# A nanobody against a UspA family protein

The target is a nucleotide-binding universal stress UspA family protein from Actinomycetes.

Target sequence: MATRVVVATDGSLESLEAARALPGLLDAAHVEEVLVVAVLSPTAAVPFRDEIGSAGRPSPGPDPTSPSYRQEAESAVAVVAAALEGWAARVRTQVRSGSAAAEIVEAAEEFRGDLIVLASGSKGLTKTVLLGSTALRVQHSAPCSVLVWRPTRT

Starting nanobody, numbered sequentially like the target: QVQLAETGGGLVQPGGARTLSCAASESSVEDLLVGWYRQAPGKPRELVAEILTSGFARYGDSLKGRFTISRDNAANTVNLQMNNLAPEDTALYYCNAFEGTPSGVVQYWGQGTQVTVSS

Here is the predicted structure of the unmutated complex.
Amino acid sequence: MATRVVVATDGSLESLEAARALPGLLDAAHVEEVLVVAVLSPTAAVPFRDEIGSAGRPSPGPDPTSPSYRQEAESAVAVVAAALEGWAARVRTQVRSGSAAAEIVEAAEEFRGDLIVLASGSKGLTKTVLLGSTALRVQHSAPCSVLVWRPTRT
Amino acid sequence: QVQLAETGGGLVQPGGARTLSCAASESSVEDLLVGWYRQAPGKPRELVAEILTSGFARYGDSLKGRFTISRDNAANTVNLQMNNLAPEDTALYYCNAFEGTPSGVVQYWGQGTQVTVSS
């Protein structure tokens, strides 16, 4: 049986660890192809994103519409794909734009995925829609089985 | 920025044992994805073992059973216990770590420690 696997990442260490765990959870001989997906939130180009920092104030965060957000997403899928090289025969990457859960489900439908892998919530600033409510929404709407990697107590 | 320092290398007799230690600074090892890699002369660098922040460990294909990776949070180290060493295990062993940041993951490498198994 050949399994088509979707691995969702938000660039967090937890999502990388989900991918790193796959060789211990799945037999590579049964994996046909892996699609690594990241989803960019298409934050509207809000003019207020202008720099709010003047001399002596904290600078605002990166412009959400800038190429740097796409570059970060491209890097995230590349790092995860690299973790799977040598294990999975075929690994592809994709950066999508939209609502995280909806785009992950749509990617799985288009890919004809048999399994979606994503990380559960984690501590710190890396808690995103993907790590919490995204996981729940994907499980609700997924066209296939969902594996949610969860940090364990150590 | 995280700094990694390997110790424990040296000359060992065939069949012997050795423990390598990777000490981290500027971050706690419980918050890092830490791995040991090795590179023998003329060969590509290969994964030996890694330990996820959850404690989940994985090993290179032919190394499981002889090598054990563990994390010591009190000492802030990640240790590689190597048993039944053979000349084929002669290599420069590197510590590697991934740190999560708001903009993604950052990778760090140590300087490496040599393990030489005499024939």

All structures and binding outcomes here come from computation, not from experiment.

## 1. Thr53Asn/Arg58Trp/Gly104Phe

Substituting Thr53Asn/Arg58Trp/Gly104Phe in the nanobody brings a large predicted loss. In the starting design, Thr53 of CDR2 hydrogen-bonds to target Glu17 through both backbone and side chain, Arg58 lies near target Arg20, and Gly104 grazes target Gly11. The candidate cannot be placed reliably on the target. Disturbing the threonine's bonds may outweigh any relief of repulsion between the arginines, but no substitution is isolated.

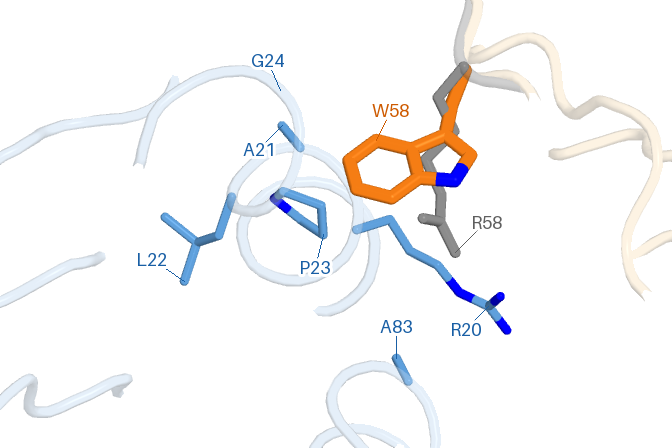
Arg58Trp overlaid on the earlier pose, with the old side chain gray, the new one orange, and target residues including Arg20 and Pro23 blue. Here and below, any dashes link polar atoms that lie close in one sampled model; a bond that most other predictions lack is treated as absent in the text.

## 2. Pro102Tyr

Pro102Tyr is predicted to diminish binding sharply. Pro102, in the binder's CDR3, has no persistent target contact, so lost contacts do not explain why the binding mode becomes uncertain. Proline restricts the backbone and may help shape the loop.

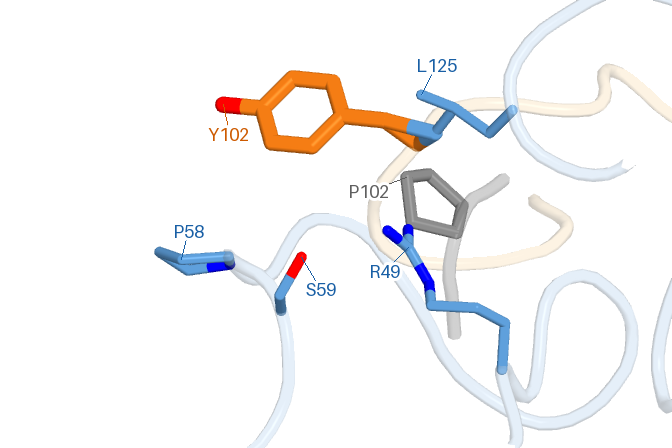
Pro102Tyr with target Arg49, Pro58, Ser59 and Leu125.

## 3. Ser54Gln/Phe98Pro/Val105Asn

Ser54Gln/Phe98Pro/Val105Asn is computed to be highly unfavorable. Binder Ser54 originally rests against target Pro151 and makes a backbone hydrogen bond to target Thr152. In CDR3, Phe98 covers target Leu16 and Arg20, while Val105 meets target Leu13 and Leu16. No dependable complex emerges, plausibly because these helical leucines lose their nonpolar cover.

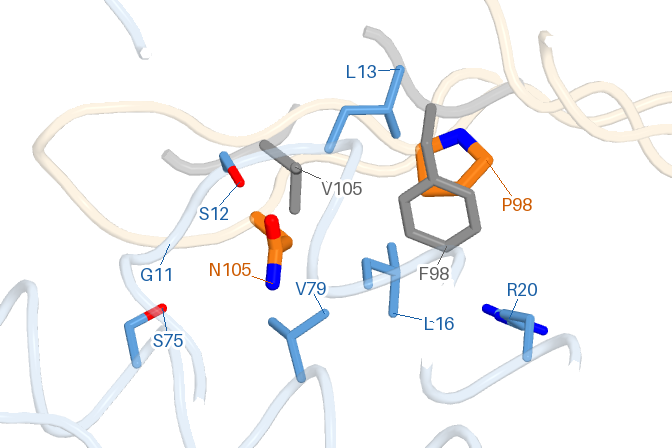
Val105Asn and Phe98Pro on the earlier pose, near target Leu13, Leu16 and Arg20.

## 4. Asp31Gln/Leu33Arg/Gly104Met

Asp31Gln/Leu33Arg/Gly104Met is expected to reduce affinity greatly. Binder Asp31 and Gly104 only skim the target, whereas Leu33 of CDR1 sits against target Leu13, Leu16 and Glu17. The candidate's placement is unresolved; a charge beside the leucines is a likely cause, though the other substitutions may contribute.

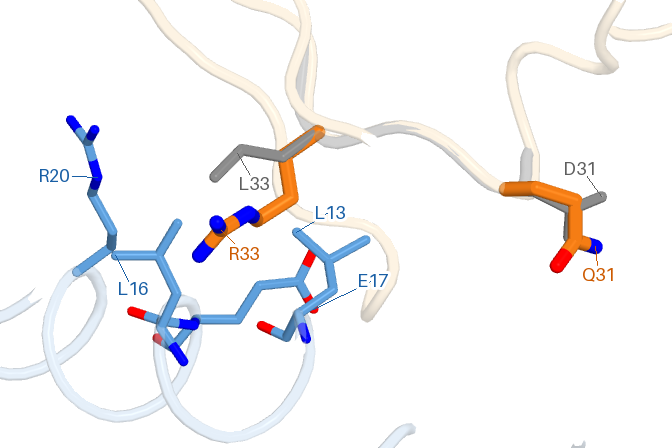
Leu33Arg and Asp31Gln on the earlier pose, beside target Leu13, Leu16 and Glu17.

## 5. Glu30Arg/Phe56Tyr/Gln107Glu

Glu30Arg/Phe56Tyr/Gln107Glu yields a predicted gain, and this candidate replaces the starting design as the incumbent. Binder positions 30 and 107 make no lasting contact before or after. In CDR2, Tyr56 keeps the phenylalanine's packing against target Ala21 but not target Trp149, and binder Phe98 loses target Arg20. The contacts do not explain the gain, and no single substitution can take credit.

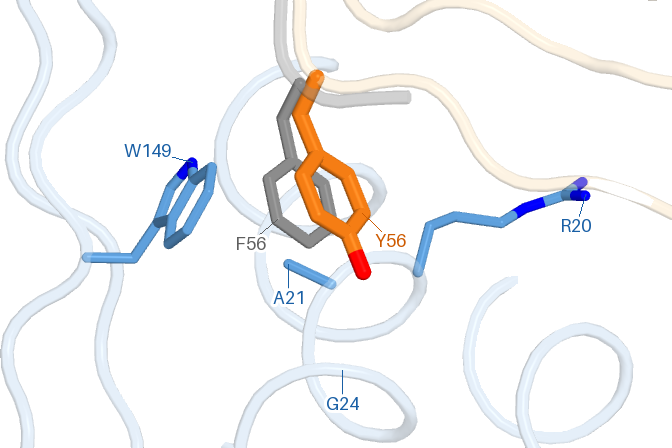
Phe56Tyr with target Arg20, Ala21, Gly24 and Trp149.

## 6. Ser54Ala/Tyr56Phe/Gly100Arg

Against the new incumbent, Ser54Ala/Tyr56Phe/Gly100Arg gives a steep predicted loss. Beforehand, binder Ser54 lightly touches target Glu17, Trp149 and Thr152, binder Tyr56 leans on target Ala21, and Gly100 of CDR3 brushes target Leu13. The candidate has no trustworthy bound arrangement. Arginine may not fit where glycine sat, or the serine hydroxyl may matter.

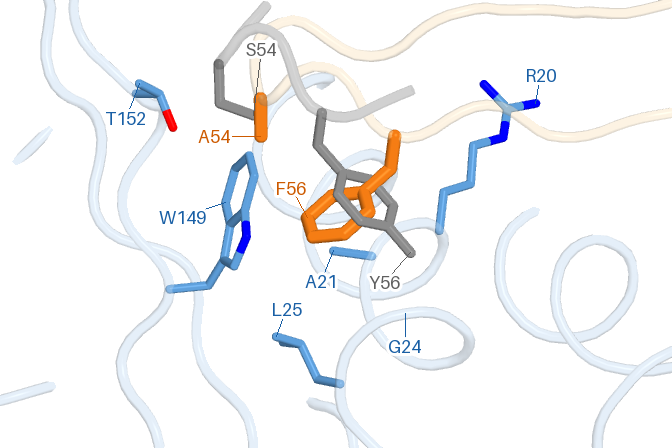
Tyr56Phe and Ser54Ala with target Ala21, Trp149 and Thr152.

## 7. Leu52Phe

Leu52Phe is predicted to boost binding and is carried forward in the new incumbent. The CDR2 leucine packs only against target Glu17, while phenylalanine also reaches target Arg20, Ala21 and Trp149. Binder Tyr56 gains contact with that tryptophan too. The broad, flat ring appears to fill the space between the target's helix and strand more completely, without adding a polar group.

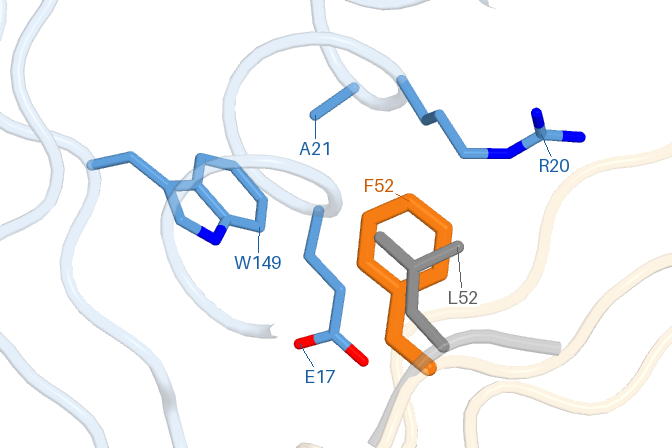
Leu52Phe among target Glu17, Arg20, Ala21 and Trp149.

## 8. Val105Asn

On its own, Val105Asn is computed to be strongly unfavorable. The incumbent's valine lies against target Leu13; with asparagine, the complex is poorly defined. The side chains are similar in size, which points to polarity as the problem: a leucine side chain offers an amide no hydrogen bonds in exchange for the water it sheds.

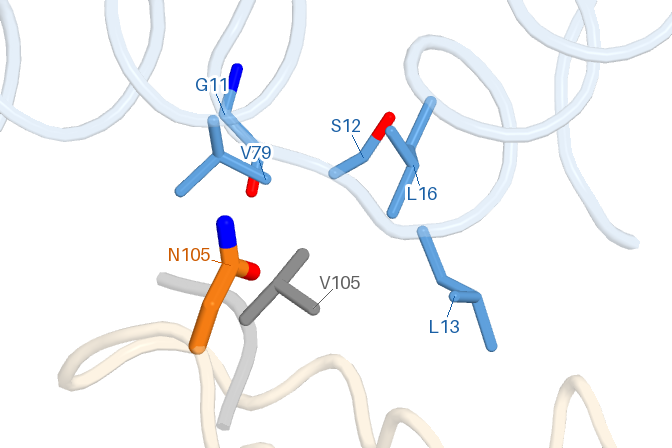
Val105Asn on the earlier pose, near target Leu13, Leu16 and Val79.

## 9. Leu33Pro/Thr53Val/Tyr56Asn

A large predicted loss follows Leu33Pro/Thr53Val/Tyr56Asn. In the incumbent, Leu33 meets target Leu13, Thr53 bonds to target Glu17, and Tyr56 spans target Ala21 and Trp149. Valine mimics threonine's shape without its hydroxyl, proline constrains the backbone, and asparagine lacks a ring. Any of these could explain why no clear binding mode remains.

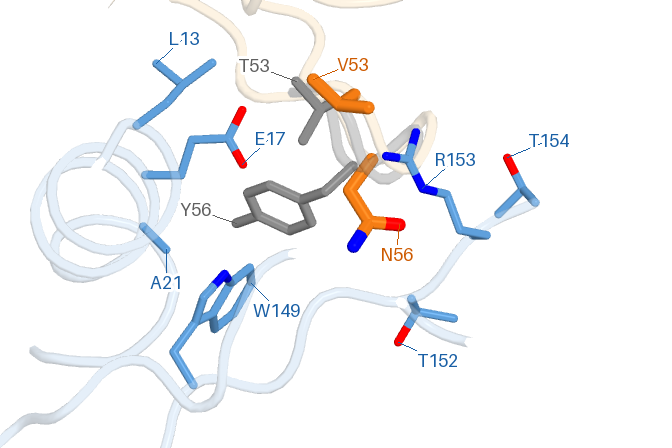
Thr53Val and Tyr56Asn on the earlier pose, with target Glu17, Ala21 and Trp149.

## 10. Leu33Ile/Phe52Lys/Thr53Ser

Leu33Ile/Phe52Lys/Thr53Ser is predicted to diminish binding severely. The binder's partners for target Leu13 and Glu17, at positions 33 and 53, change conservatively, yet the candidate finds no reliable orientation. Lysine is the most suspect substitution, since it puts a flexible, charged chain where a ring met target Ala21 and Trp149, close to the positive target Arg20.

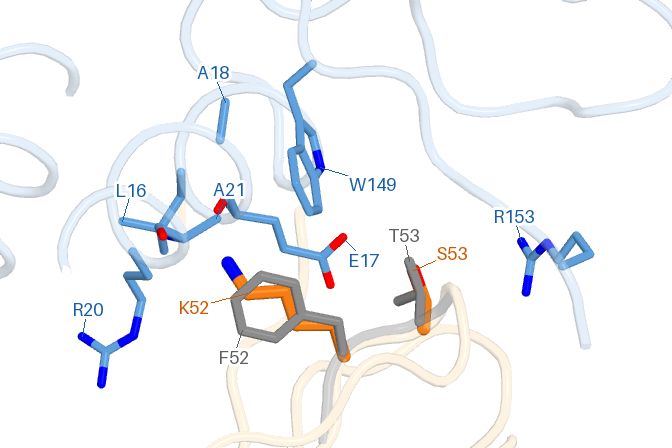
Phe52Lys and Thr53Ser on the earlier pose, with target Glu17, Arg20 and Trp149.

## 11. Arg30Ser/Phe52Ser/Ser54Ile

Together, Arg30Ser/Phe52Ser/Ser54Ile are expected to reduce affinity substantially. Binder Arg30 has no stable contact to lose. Serine is probably too small to replace the ring of binder Phe52, and isoleucine may crowd target Pro151 and Thr152, where binder Ser54 fits. The candidate's geometry is too uncertain to separate these effects.

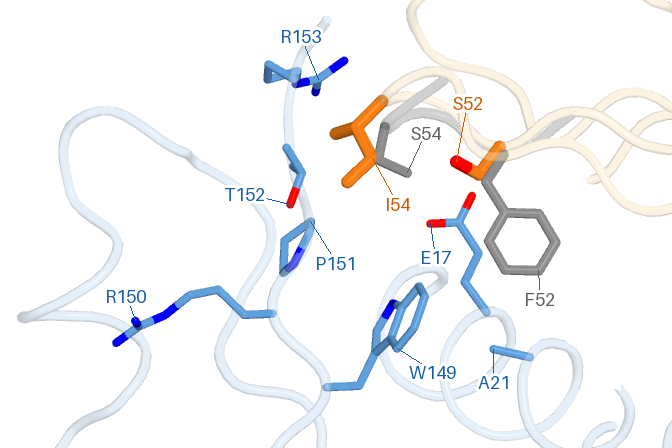
Ser54Ile and Phe52Ser on the earlier pose, with target Trp149, Pro151 and Thr152.

## 12. Leu33Arg

Leu33Arg alone produces a major predicted loss. The binder's leucine contacts target Leu13, and with arginine no credible complex is found. This supports the reading of candidate 4: a long, charged side chain seems ill suited to this nonpolar patch, even with target Glu17 nearby.

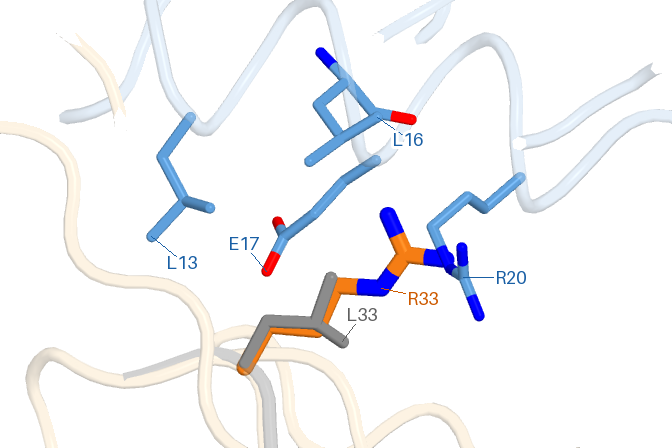
Leu33Arg on the earlier pose, beside target Leu13, Leu16, Glu17 and Arg20.

## 13. Ser28Asn/Tyr56Phe/Ala57Ile

Ser28Asn/Tyr56Phe/Ala57Ile leaves predicted binding about the same, and the incumbent stays. Binder positions 28 and 57 have no steady partners in either design, which may explain their tolerance. Binder Phe56 retains target Trp149 but loses target Ala21, while binder Thr53 picks up target Leu13.

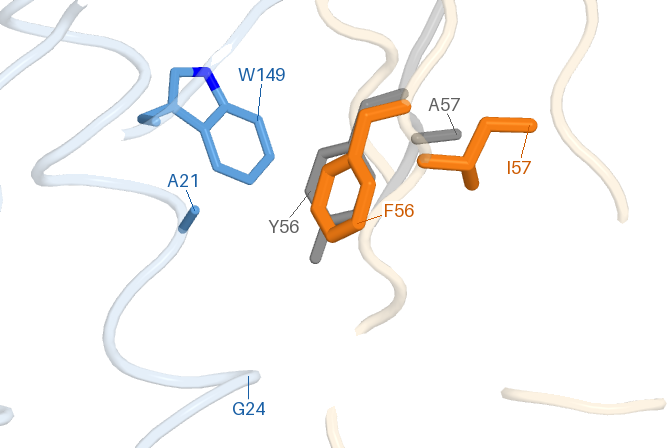
Tyr56Phe and Ala57Ile with target Ala21, Gly24 and Trp149.

## 14. Phe98Tyr/Glu99Ala/Glu107Gln

Phe98Tyr/Glu99Ala/Glu107Gln is computed to be roughly neutral and is not kept. Either ring at binder position 98 lies against target Leu16, and the other substituted CDR3 positions stay out of regular contact. Binder Arg58 gains target Pro23 as binder Tyr56 loses target Ala21. Preserving the ring apparently preserves its role.

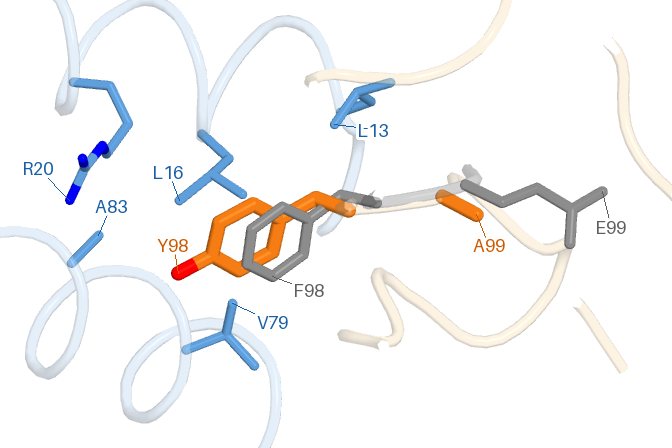
Phe98Tyr and Glu99Ala with target Leu13, Leu16 and Arg20.

## 15. Phe52Tyr

Phe52Tyr incurs a large predicted loss. The binder's tyrosine still packs against target Glu17, Ala21 and Trp149, and even adds hydrogen bonds to the target backbone at Glu17 and Ala21. However, it gives up target Arg20, and binder Tyr56 loses target Ala21. Burying the hydroxyl may cost more in desolvation and disturbed packing than the new bonds repay.

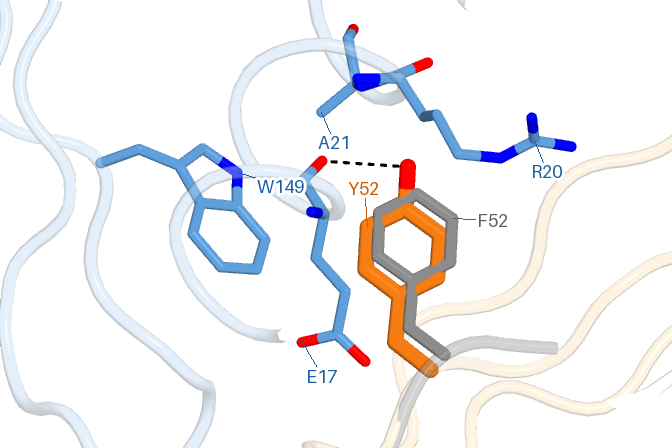
Phe52Tyr among target Glu17, Arg20, Ala21 and Trp149.

## 16. Ser54Pro

Ser54Pro is expected to reduce affinity sharply. The incumbent's serine nestles against target Pro151 and Thr152, whereas the candidate cannot be positioned with confidence. Proline removes a backbone NH and may distort the CDR2 turn that presents binder Thr53 to target Glu17.

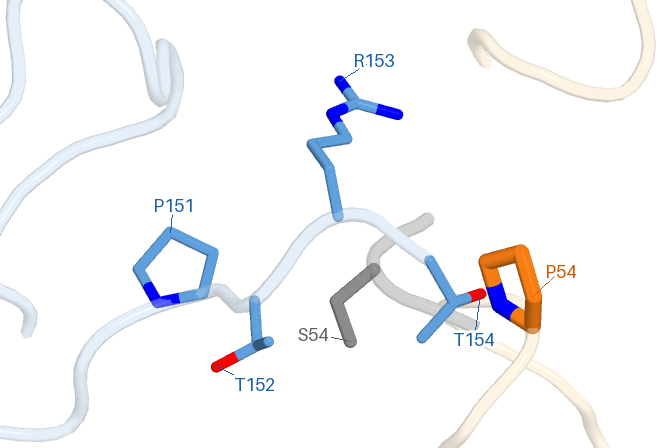
Ser54Pro on the earlier pose, beside target Pro151, Thr152 and Arg153.

## 17. Tyr56Phe

Tyr56Phe makes essentially no predicted difference, so the incumbent stands. The binder's ring keeps target Trp149 and loses target Ala21, as in candidate 13. The hydroxyl therefore seems dispensable here, at least with phenylalanine at binder position 52.

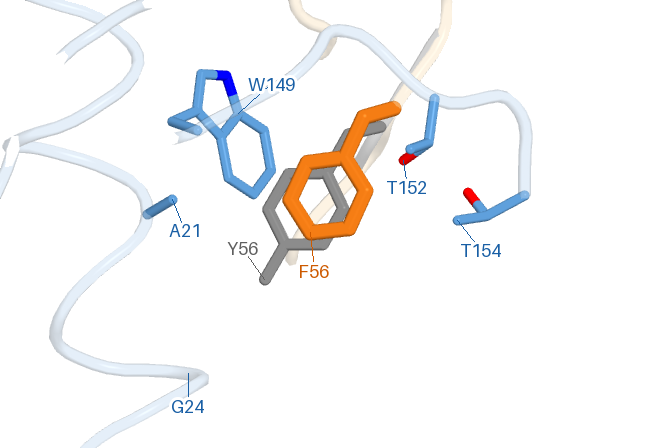
Tyr56Phe with target Ala21, Gly24 and Trp149.

## The final design and what the predictions favor

Candidate 7 is the best overall. It carries Glu30Arg/Leu52Phe/Phe56Tyr/Gln107Glu, with a confidently modelled interface and a large predicted gain over the start.

Final sequence: QVQLAETGGGLVQPGGARTLSCAASESSVRDLLVGWYRQAPGKPRELVAEIFTSGYARYGDSLKGRFTISRDNAANTVNLQMNNLAPEDTALYYCNAFEGTPSGVVEYWGQGTQVTVSS

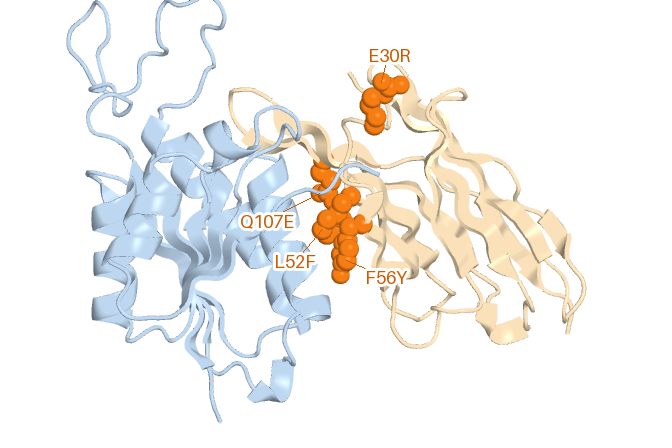
The final complex, with the target pale blue, the binder pale orange, and side chains that differ from the start as orange spheres.

The predictions favor phenylalanine at binder position 52, bridging the target's helix and Trp149; leucine does less well and tyrosine far worse. Beside it, position 56 accepts either phenylalanine or tyrosine. They also favor nonpolar cover for the target's leucines: binder Leu33 and Val105 against target Leu13, and a ring at position 98 against target Leu16.

Polar contacts complete the modelled interface. Binder Thr53 hydrogen-bonds to target Glu17, and the small binder Ser54 fits against target Pro151 and Thr152. Target Arg20 forms a salt bridge with binder Glu50 and a hydrogen bond with framework Tyr37, while its backbone bonds to binder Arg58 despite their like charges. The case for keeping these is less direct: binder Tyr37 and Glu50 are never varied, and Thr53 and Arg58 change only in combinations.

The predictions disfavor arginine at binder position 33, asparagine at 105, proline at 54 and tyrosine in place of Pro102. On this surface, they reward close nonpolar packing over extra hydrogen bonds gained at its expense.